# Antibody Fv variants against a gamma-glutamylcyclotransferase

The target was a gamma-glutamylcyclotransferase from the TACK group.

Target sequence: MSRREHAVLEGFRLEFNKISSQNPREGYANIVRDPESVVEGILYEIEESDLRKLDKFKGYPSHYRRTRVYVKLDNGERVEAITYIAQPEKVKSGLRPSKEYLSHLLRGSDLLSKEYCEKLKRIPTL

Starting Fv, each chain numbered sequentially: VH: QVQLQQPGAELVKPGASVKLSCKASGYTSTRYTDHWVKQRPGRGLEWIGRIKPEDGDTKYNEKFKSKATLTVDKPSSTAYMQLSSLTSEDSAVYYCARLEYDESDVYLYWGQGTTLTVSS VL: QAVVTQESALTTSPGETVTLTCRSSTGAVDEGDFANWVQEKPDHLFTGLIGGTNDRIPGVPARFSGSLIGDKAALTITGAQTEDEAIYFCALILNSALVFGGGTKLTVL

Predicted structure:
Amino acid sequence: MSRREHAVLEGFRLEFNKISSQNPREGYANIVRDPESVVEGILYEIEESDLRKLDKFKGYPSHYRRTRVYVKLDNGERVEAITYIAQPEKVKSGLRPSKEYLSHLLRGSDLLSKEYCEKLKRIPTL
Amino acid sequence: QVQLQQPGAELVKPGASVKLSCKASGYTSTRYTDHWVKQRPGRGLEWIGRIKPEDGDTKYNEKFKSKATLTVDKPSSTAYMQLSSLTSEDSAVYYCARLEYDESDVYLYWGQGTTLTVSS
Amino acid sequence: QAVVTQESALTTSPGETVTLTCRSSTGAVDEGDFANWVQEKPDHLFTGLIGGTNDRIPGVPARFSGSLIGDKAALTITGAQTEDEAIYFCALILNSALVFGGGTKLTVL
């Protein structure tokens, strides 16, 4: 990957409400529209072959759909990006991430603000 | 579905202040914000600001920051907007609007508006 | 200082399909902009139609639908009726603020 930058997606909230086929209480990461929230993440530049691999990992199109969004970089620039949103039929309330799953997400959060990382650490787990 | 009740009209003198009310009734979402909007003929719709009833957090259009103050009274389910130092430029229809956002849907519900007349 | 732009006026006939559009000066409209559509009838009667791009508000007739078309938000009235003659405002939610278009006057003849 040739680009790795902190980015902010406005108008969305991070949830763990995408169902697991293996554990009925476990939820995977999803983003939900929320006009009062943001999601912090990392913008990557990838080749099309890498996108096809990511599609398979996400179970696109049956579990997630791809959507175009605009993210804001630290310099204020708006950049078009592709993200995954869970299909409506794969979303369920009351789910929680496993401790292992959340810890993997936190290990990839090195560019996120300290405040956002502290919020992630407080997310309830199984 | 939420219903927003506003007084139909208010008549006030220049230089005074007024406190406009917006009473919510019926079912509402657990996530919502209350917005206030000004309408004058030929001027379109102007956003004044919004308040989160949960914690009282406010955001204002810079144009209205010194004019408007937004508050909520949770027990009565009533949002308020106070307008200060009234002039004829403040004569307008003022709407409250509730933005409800849950996990899947985003809806904007409107009050019927209060016609404010500032006249000597 | 985002500007939201709508057609100033459109004319249609009963039974026809008409599409109103909503463009943002900040770039393409996406799901994170929460395009809302509001109908204004005489005596300042405001009725919400569409929220969050395509979420039809309960009780709104099914002939009203919202979508994204290219870089714009759109309101489509499929089978327009004479009672649909009104002013239609688009609002985007940008940084917690409602940003309104100038409104489209729809005439149904």

All structures and binding effects described here were predicted by computation, and none was measured.

## 1. Light Glu31→Val/Ile93→Phe

This variant scored below the starting design, which remained the incumbent. Light Glu31, in CDR-L1, had formed a salt bridge with target Arg65, whereas valine packed against target Phe12. In CDR-L3, phenylalanine lay against target Pro35 as isoleucine had, but nearby light Ser96 lost its hydrogen bond to target Glu36. The lost polar contacts may have contributed, though neither edit could be blamed alone.

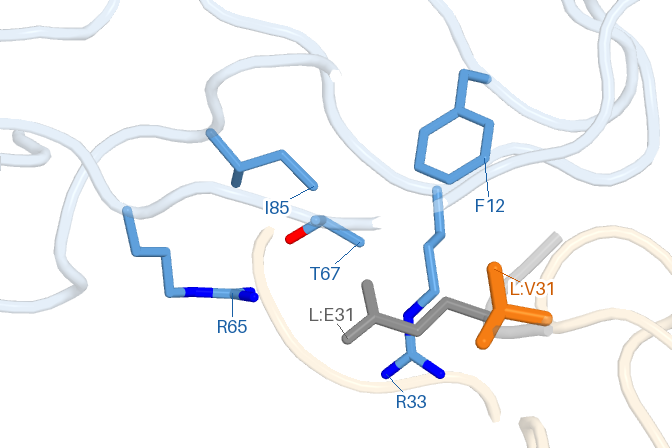
Light Glu31→Val near target Phe12 and Arg65, with the old side chain in gray, the new one in orange and target residues in blue. Throughout, dashed lines are the polar contacts of just the one model drawn; the text follows the consensus of the predictions, so the two can differ.

## 2. Heavy Arg31→Thr/Asp102→Glu and light Gly32→Arg

The variant was predicted to bind more weakly and was dropped. Threonine removed a like-charge pairing between CDR-H1 and target Arg13, but light Arg32 created another with target Arg78. Heavy Glu102 found no stable partner. The pose shifted, and CDR-L1 lost its contacts with target Tyr70 and Arg65, suggesting that the new arginine had dislodged that loop.

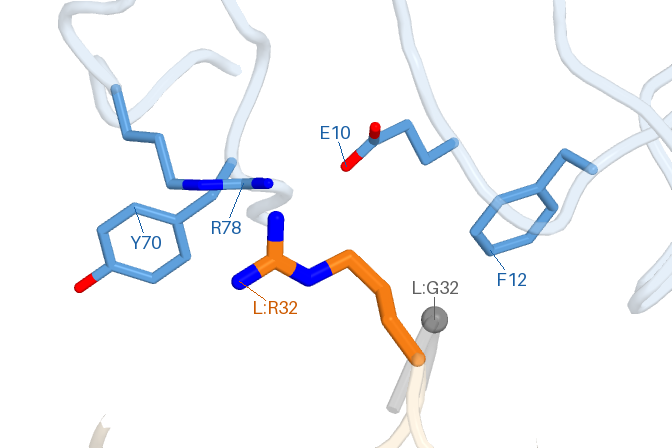
Light Gly32→Arg with target Glu10, Phe12, Tyr70 and Arg78.

## 3. Heavy Thr33→Val/Tyr101→Ser

This pair was predicted to be severely damaging. Valine packed against target Glu36 just as threonine had. In CDR-H3, however, heavy Tyr101 had covered the target's Asp34–Pro35–Glu36 loop, which serine only grazed. An aromatic ring offers a broad surface to proline and its neighbours, so its removal was the likelier cause.

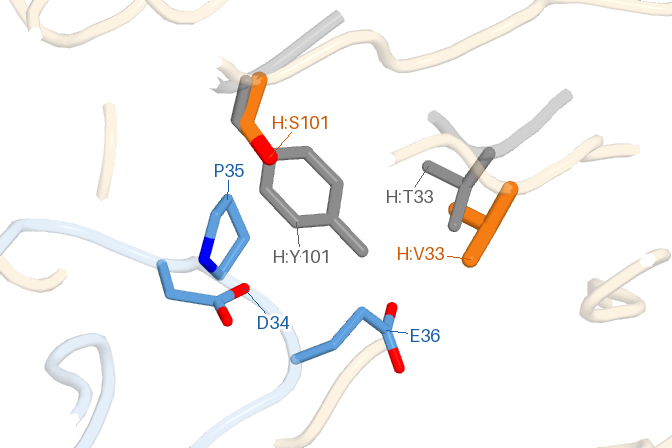
Heavy Thr33→Val/Tyr101→Ser beside target Asp34, Pro35 and Glu36.

## 4. Light Thr53→Trp/Ser96→His

Both edits together were predicted to be tolerated, without displacing the incumbent. Despite its size, tryptophan in CDR-L2 remained as peripheral to target Arg33 as threonine had been. Histidine preserved serine's hydrogen bond to target Glu36 and added packing, while light Glu31 gained a hydrogen bond to target Thr67. These additions brought no evident benefit.

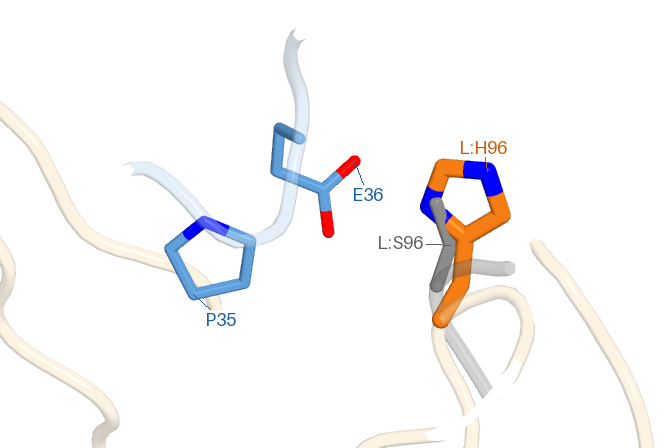
Light Ser96→His beside target Pro35 and Glu36.

## 5. Heavy Val106→Ile and light Phe34→Ala

The variant scored above the starting design and became the incumbent. Heavy Val106, in CDR-H3, had made no lasting contact, but the longer isoleucine reached target Arg33, whose aliphatic stem can pack against hydrocarbon. Light Phe34 had touched target Gly11, Arg33, Asp34 and Pro35, and alanine gave up all of this. Elsewhere in CDR-L1, light Asp30 gained packing on target Val69, and light Glu31 hydrogen-bonded to target Thr67. Removing the ring may have let the loop settle, although the gain could equally have come from isoleucine.

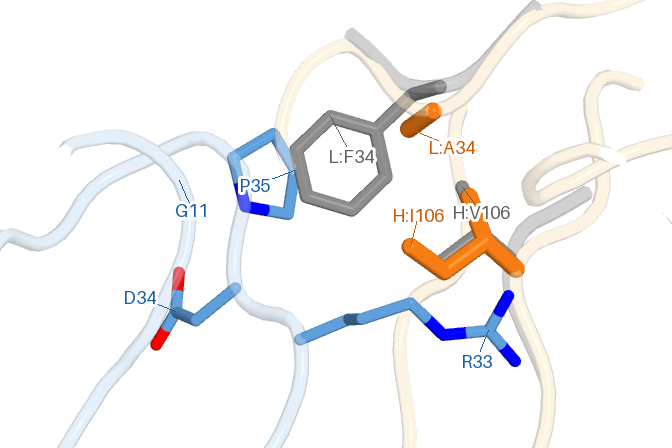
Heavy Val106→Ile and light Phe34→Ala around target Gly11, Arg33, Asp34 and Pro35.

## 6. Heavy Thr33→Val and light Ser96→Arg

Tighter binding was predicted for this combination, and both edits were carried forward. Heavy Val33 kept its predecessor's packing against target Glu36, while light Arg96 replaced a hydrogen bond to that glutamate with packing. A positive charge plausibly suited the acidic loop, but no new salt bridge appeared. Valine's presence in an improved design also strengthened the case that losing heavy Tyr101 had harmed variant 3.

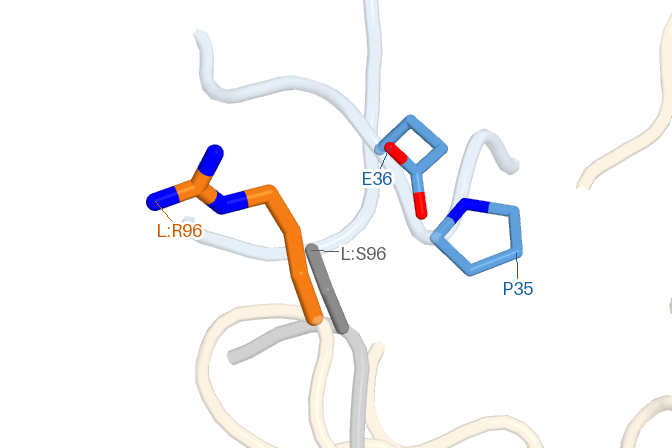
Light Ser96→Arg beside target Pro35 and Glu36.

## 7. Heavy Ser104→Asp and light Glu31→Ala

This variant scored level with the incumbent and was not retained. Aspartate kept the hydrogen bond from the CDR-H3 backbone to target Arg33 and added a salt bridge to it. Alanine surrendered the bonds to target Arg65 and Thr67. Light Asp33 also paired with target Arg78, as light Thr26 lost its backbone bond to that residue. Gains and losses may have cancelled, or the Arg65 bridge may have been worth little.

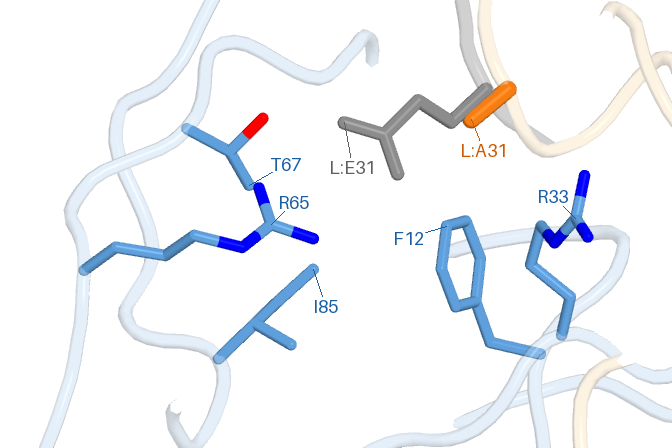
Light Glu31→Ala near target Phe12, Arg33, Arg65 and Thr67.

## 8. Heavy Arg31→Gln and light Gly27→Ala

The edits were predicted to be neutral, so the incumbent stood. Heavy Arg31 had lain close to target Arg13 while forming a salt bridge with target Glu15, and glutamine gave up repulsion and attraction alike. Light Ala27 added packing against target Tyr70 and Arg78, but light Asp30 lost its packing on that tyrosine. Contacts appeared to have been redistributed without net gain.

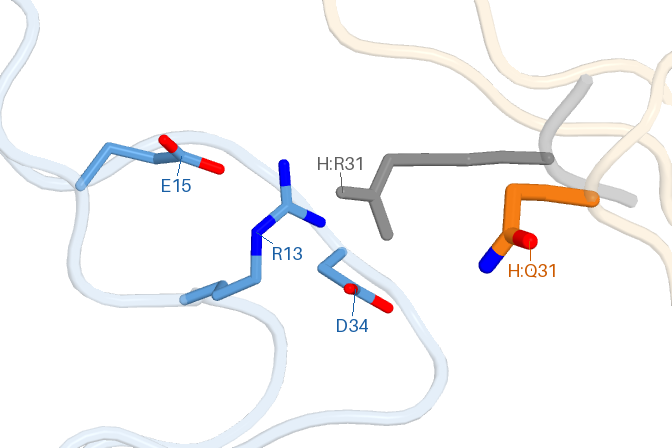
Heavy Arg31→Gln near target Arg13, Glu15 and Asp34.

## 9. Heavy Asp105→Pro and light Gly52→Ser/Thr53→Ala

The variant scored far below the incumbent. The backbone of light Gly52, in CDR-L2, had hydrogen-bonded to target Arg33, and serine failed to maintain that bond. The other edits removed only glancing contacts with the arginine, but heavy Ser104, next to the new proline, also lost its backbone bond to it. Either a side chain at light 52 or a constrained CDR-H3 could have disturbed this site.

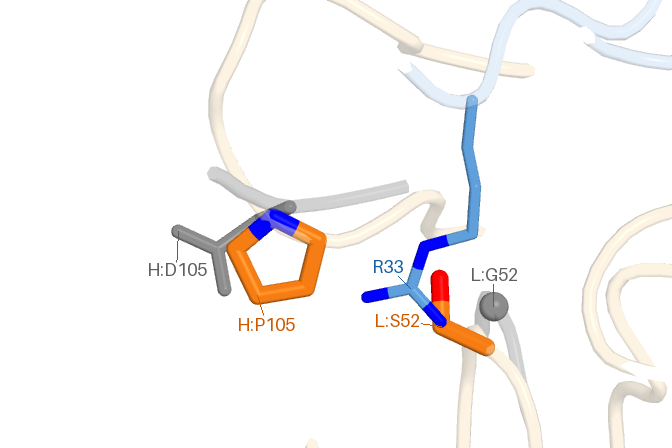
Heavy Asp105→Pro and light Gly52→Ser around target Arg33.

## 10. Heavy Ile106→Asp and light Glu31→Gln/Asp55→Gln

Much weaker binding was predicted. Heavy Ile106 had packed against target Arg33 and Pro35, whereas aspartate engaged neither. Light Gln55, in CDR-L2, lost the salt bridge to Arg33, and light Gln31 lost the bonds to target Arg65 and Thr67. Because variant 7 had absorbed the latter losses, the damage more probably arose around Arg33.

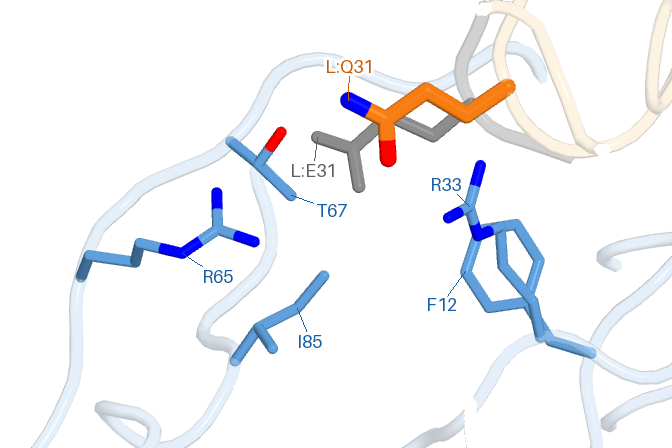
Light Glu31→Gln near target Phe12, Arg33, Arg65 and Thr67.

## 11. Heavy Tyr101→Phe and light Gly52→Leu

These edits were predicted to be strongly damaging. Phenylalanine preserved the ring's packing across target Asp34, Pro35 and Glu36. Leucine packed against target Arg33, but the arginine lost its backbone bonds from light 52 and heavy Ser104, its packing with heavy Ile106 and its salt bridge with light Asp55. The bulky side chain had probably intruded on space that glycine left open for the arginine.

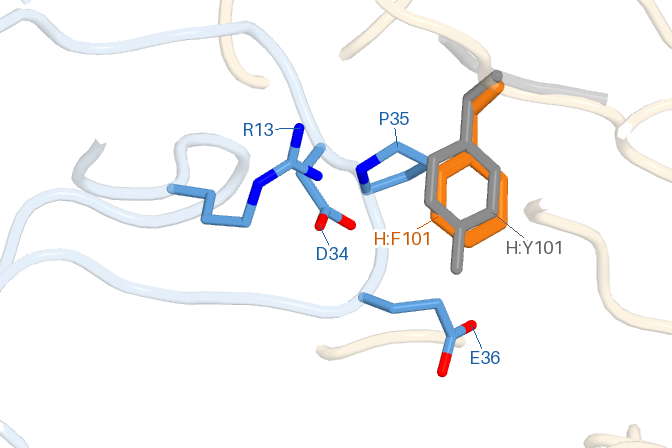
Heavy Tyr101→Phe with target Arg13, Asp34, Pro35 and Glu36.

## 12. Light Ala28→Pro/Asp30→Thr

Scoring about the same as the incumbent, this variant was set aside. Both new CDR-L1 residues kept their packing against target Tyr70 and extended it to Arg68 on the same strand. Threonine, however, lacked aspartate's hydrogen bond to the Tyr70 backbone. Wider packing may simply have compensated for that bond.

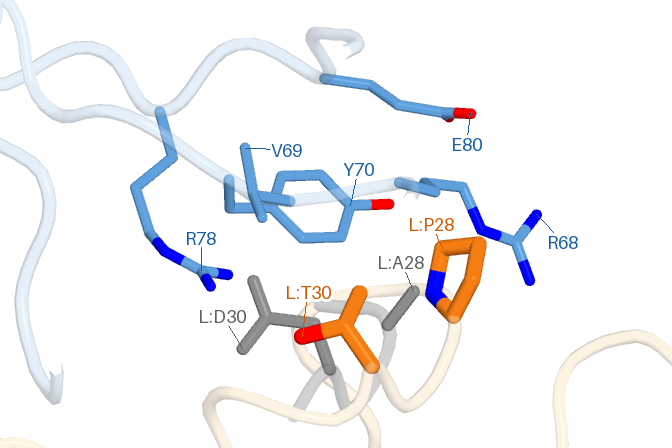
Light Ala28→Pro/Asp30→Thr along target Arg68, Val69 and Tyr70.

## 13. Heavy Val33→Tyr and light Gly32→Val/Gly52→Ala

This variant fell far below the incumbent in score. No reliable binding arrangement emerged, so its contacts could not explain the result. Every edit added bulk: at heavy 33 against target Glu36, at light 32 near target Glu10–Phe12, and at light 52 beside target Arg33. Crowding was plausible but could not be traced to one site.

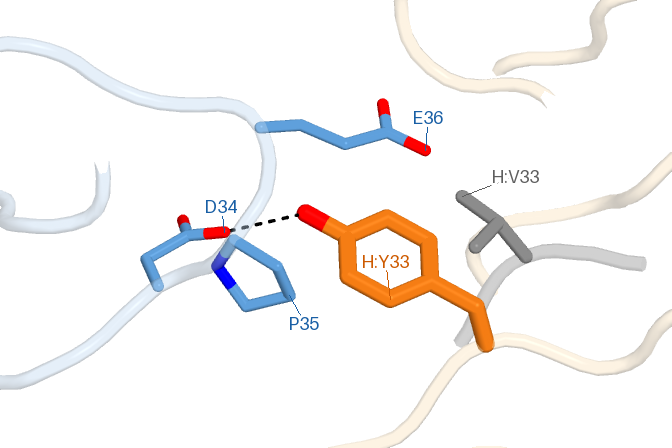
Heavy Val33→Tyr with target Asp34, Pro35 and Glu36.

## 14. Heavy Val33→Asn and light Asn54→Arg/Arg96→Gln

The variant was predicted to bind far more weakly. Heavy Asn33 and light Gln96 both hydrogen-bonded to target Glu36 in place of packing, and heavy Arg50 lost its packing there too. Light Arg54 made no stable contact but brought positive charge to a position bordering target Arg33. Light Glu31 switched its salt bridge from target Arg65 to Arg33. The new hydrogen bonds apparently could not offset the lost packing and altered charges.

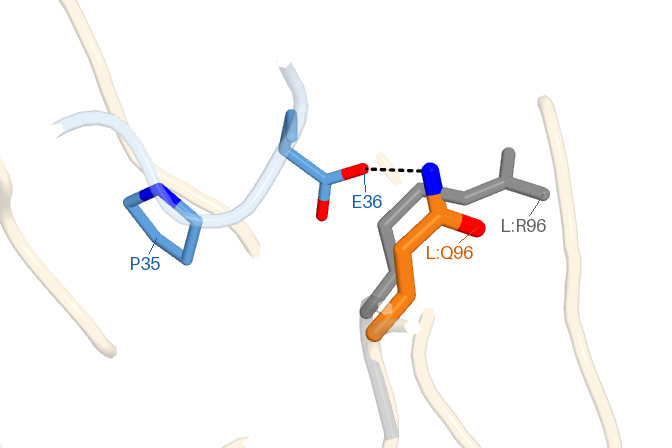
Light Arg96→Gln beside target Pro35 and Glu36.

## 15. Light Asp30→Met/Ile93→Val/Asn95→Ile

This set was predicted to be advantageous and gave the new incumbent. Methionine lost aspartate's hydrogen bond to the backbone of target Tyr70, but spread over target Arg68, Val69, Tyr70 and Glu80, while the backbone of light Ala28 now bonded to Tyr70. In CDR-L3, valine retained contact with target Pro35, and isoleucine packed against target Glu10, Glu36 and Ser37, where asparagine had found no firm partner. Heavy Arg31 also gained a salt bridge with target Asp34, and light Glu31 a backbone bond to target Arg33. Broader packing probably helped, though no edit was isolated.

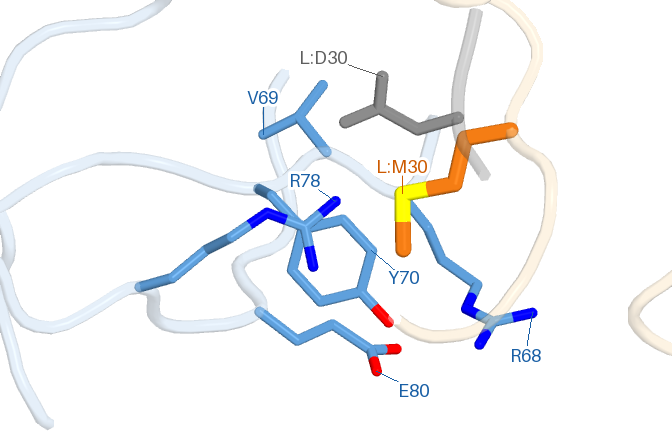
Light Asp30→Met with target Arg68, Val69, Tyr70 and Glu80.

## 16. Light Thr26→Ala/Glu31→Trp

The pair was predicted to be tolerated, and the incumbent stayed. The backbone hydrogen bonds from light 26 to target Arg78 and from light 31 to target Arg33 survived both side-chain changes. Tryptophan exchanged the bonds to target Arg65 and Thr67 for packing on target Phe12 and Ile85, suggesting that this site accepted either polar or aromatic recognition.

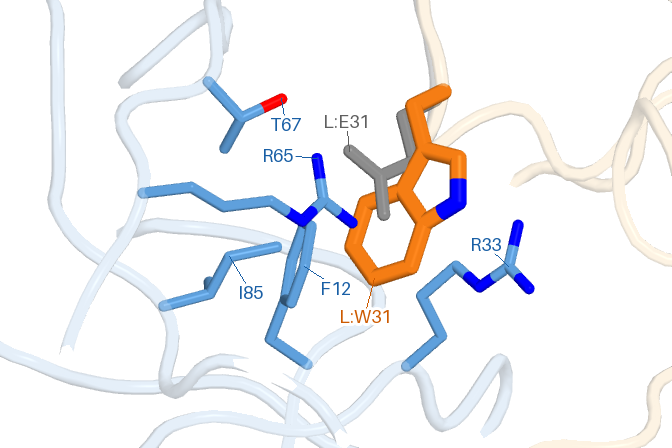
Light Glu31→Trp among target Phe12, Arg33, Arg65 and Ile85.

## 17. Heavy Glu103→Asn and light Ile95→Tyr

Predicted binding was essentially unchanged, and neither edit was kept. Asparagine relieved a like-charge pairing between CDR-H3 and target Glu15, but another appeared between heavy Asp57 and target Glu36. Tyrosine kept isoleucine's contacts and also reached target Val38, without evident reward.

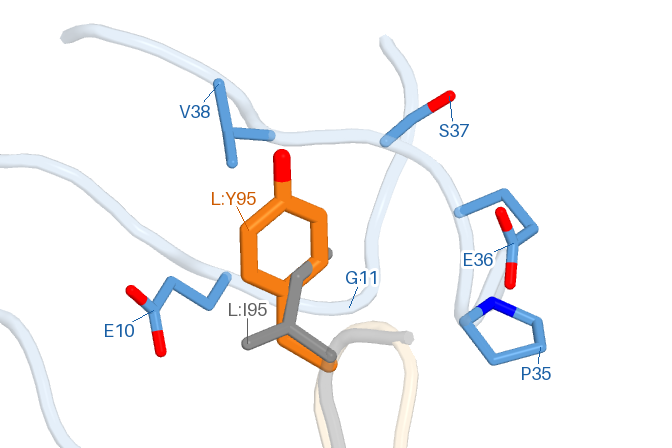
Light Ile95→Tyr with target Glu10, Glu36, Ser37 and Val38.

## The final design and the target's preferences

Variant 15 was the best overall, scoring far above the starting design with a confidently predicted interface. It carried heavy Thr33→Val/Val106→Ile and light Asp30→Met/Phe34→Ala/Ile93→Val/Asn95→Ile/Ser96→Arg.

Final sequence: VH: QVQLQQPGAELVKPGASVKLSCKASGYTSTRYVDHWVKQRPGRGLEWIGRIKPEDGDTKYNEKFKSKATLTVDKPSSTAYMQLSSLTSEDSAVYYCARLEYDESDIYLYWGQGTTLTVSS VL: QAVVTQESALTTSPGETVTLTCRSSTGAVMEGDAANWVQEKPDHLFTGLIGGTNDRIPGVPARFSGSLIGDKAALTITGAQTEDEAIYFCALVLIRALVFGGGTKLTVL

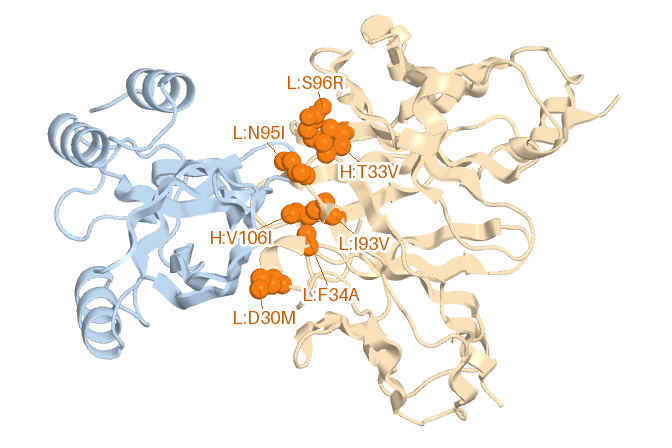
The final complex, with the target in pale blue, the binder in pale orange and side chains that differ from the start as orange spheres.

The predictions favored enclosing target Arg33 with backbone hydrogen bonds from light Gly52 and heavy Ser104, an acidic side chain at light 55 and a hydrophobic one at heavy 106. Around the target's Asp34–Pro35–Glu36 loop, they favored an aromatic ring at heavy 101, compact aliphatic residues at heavy 33 and light 93, and arginine at light 96, alongside the untouched salt bridge from heavy Arg50 to Glu36. Substantial side chains with nonpolar surface suited light 95 and, along the target's Arg68–Tyr70 strand, light 30. Light 31 was more permissive, and light 34 needed no ring.

The predictions disfavored variants that put any side chain at light 52, enlarged light 32, removed the ring at heavy 101, stripped Arg33 of its partners or traded packing around Glu36 for neutral hydrogen bonds. Since edits always came in groups, these preferences remained inferences from combinations.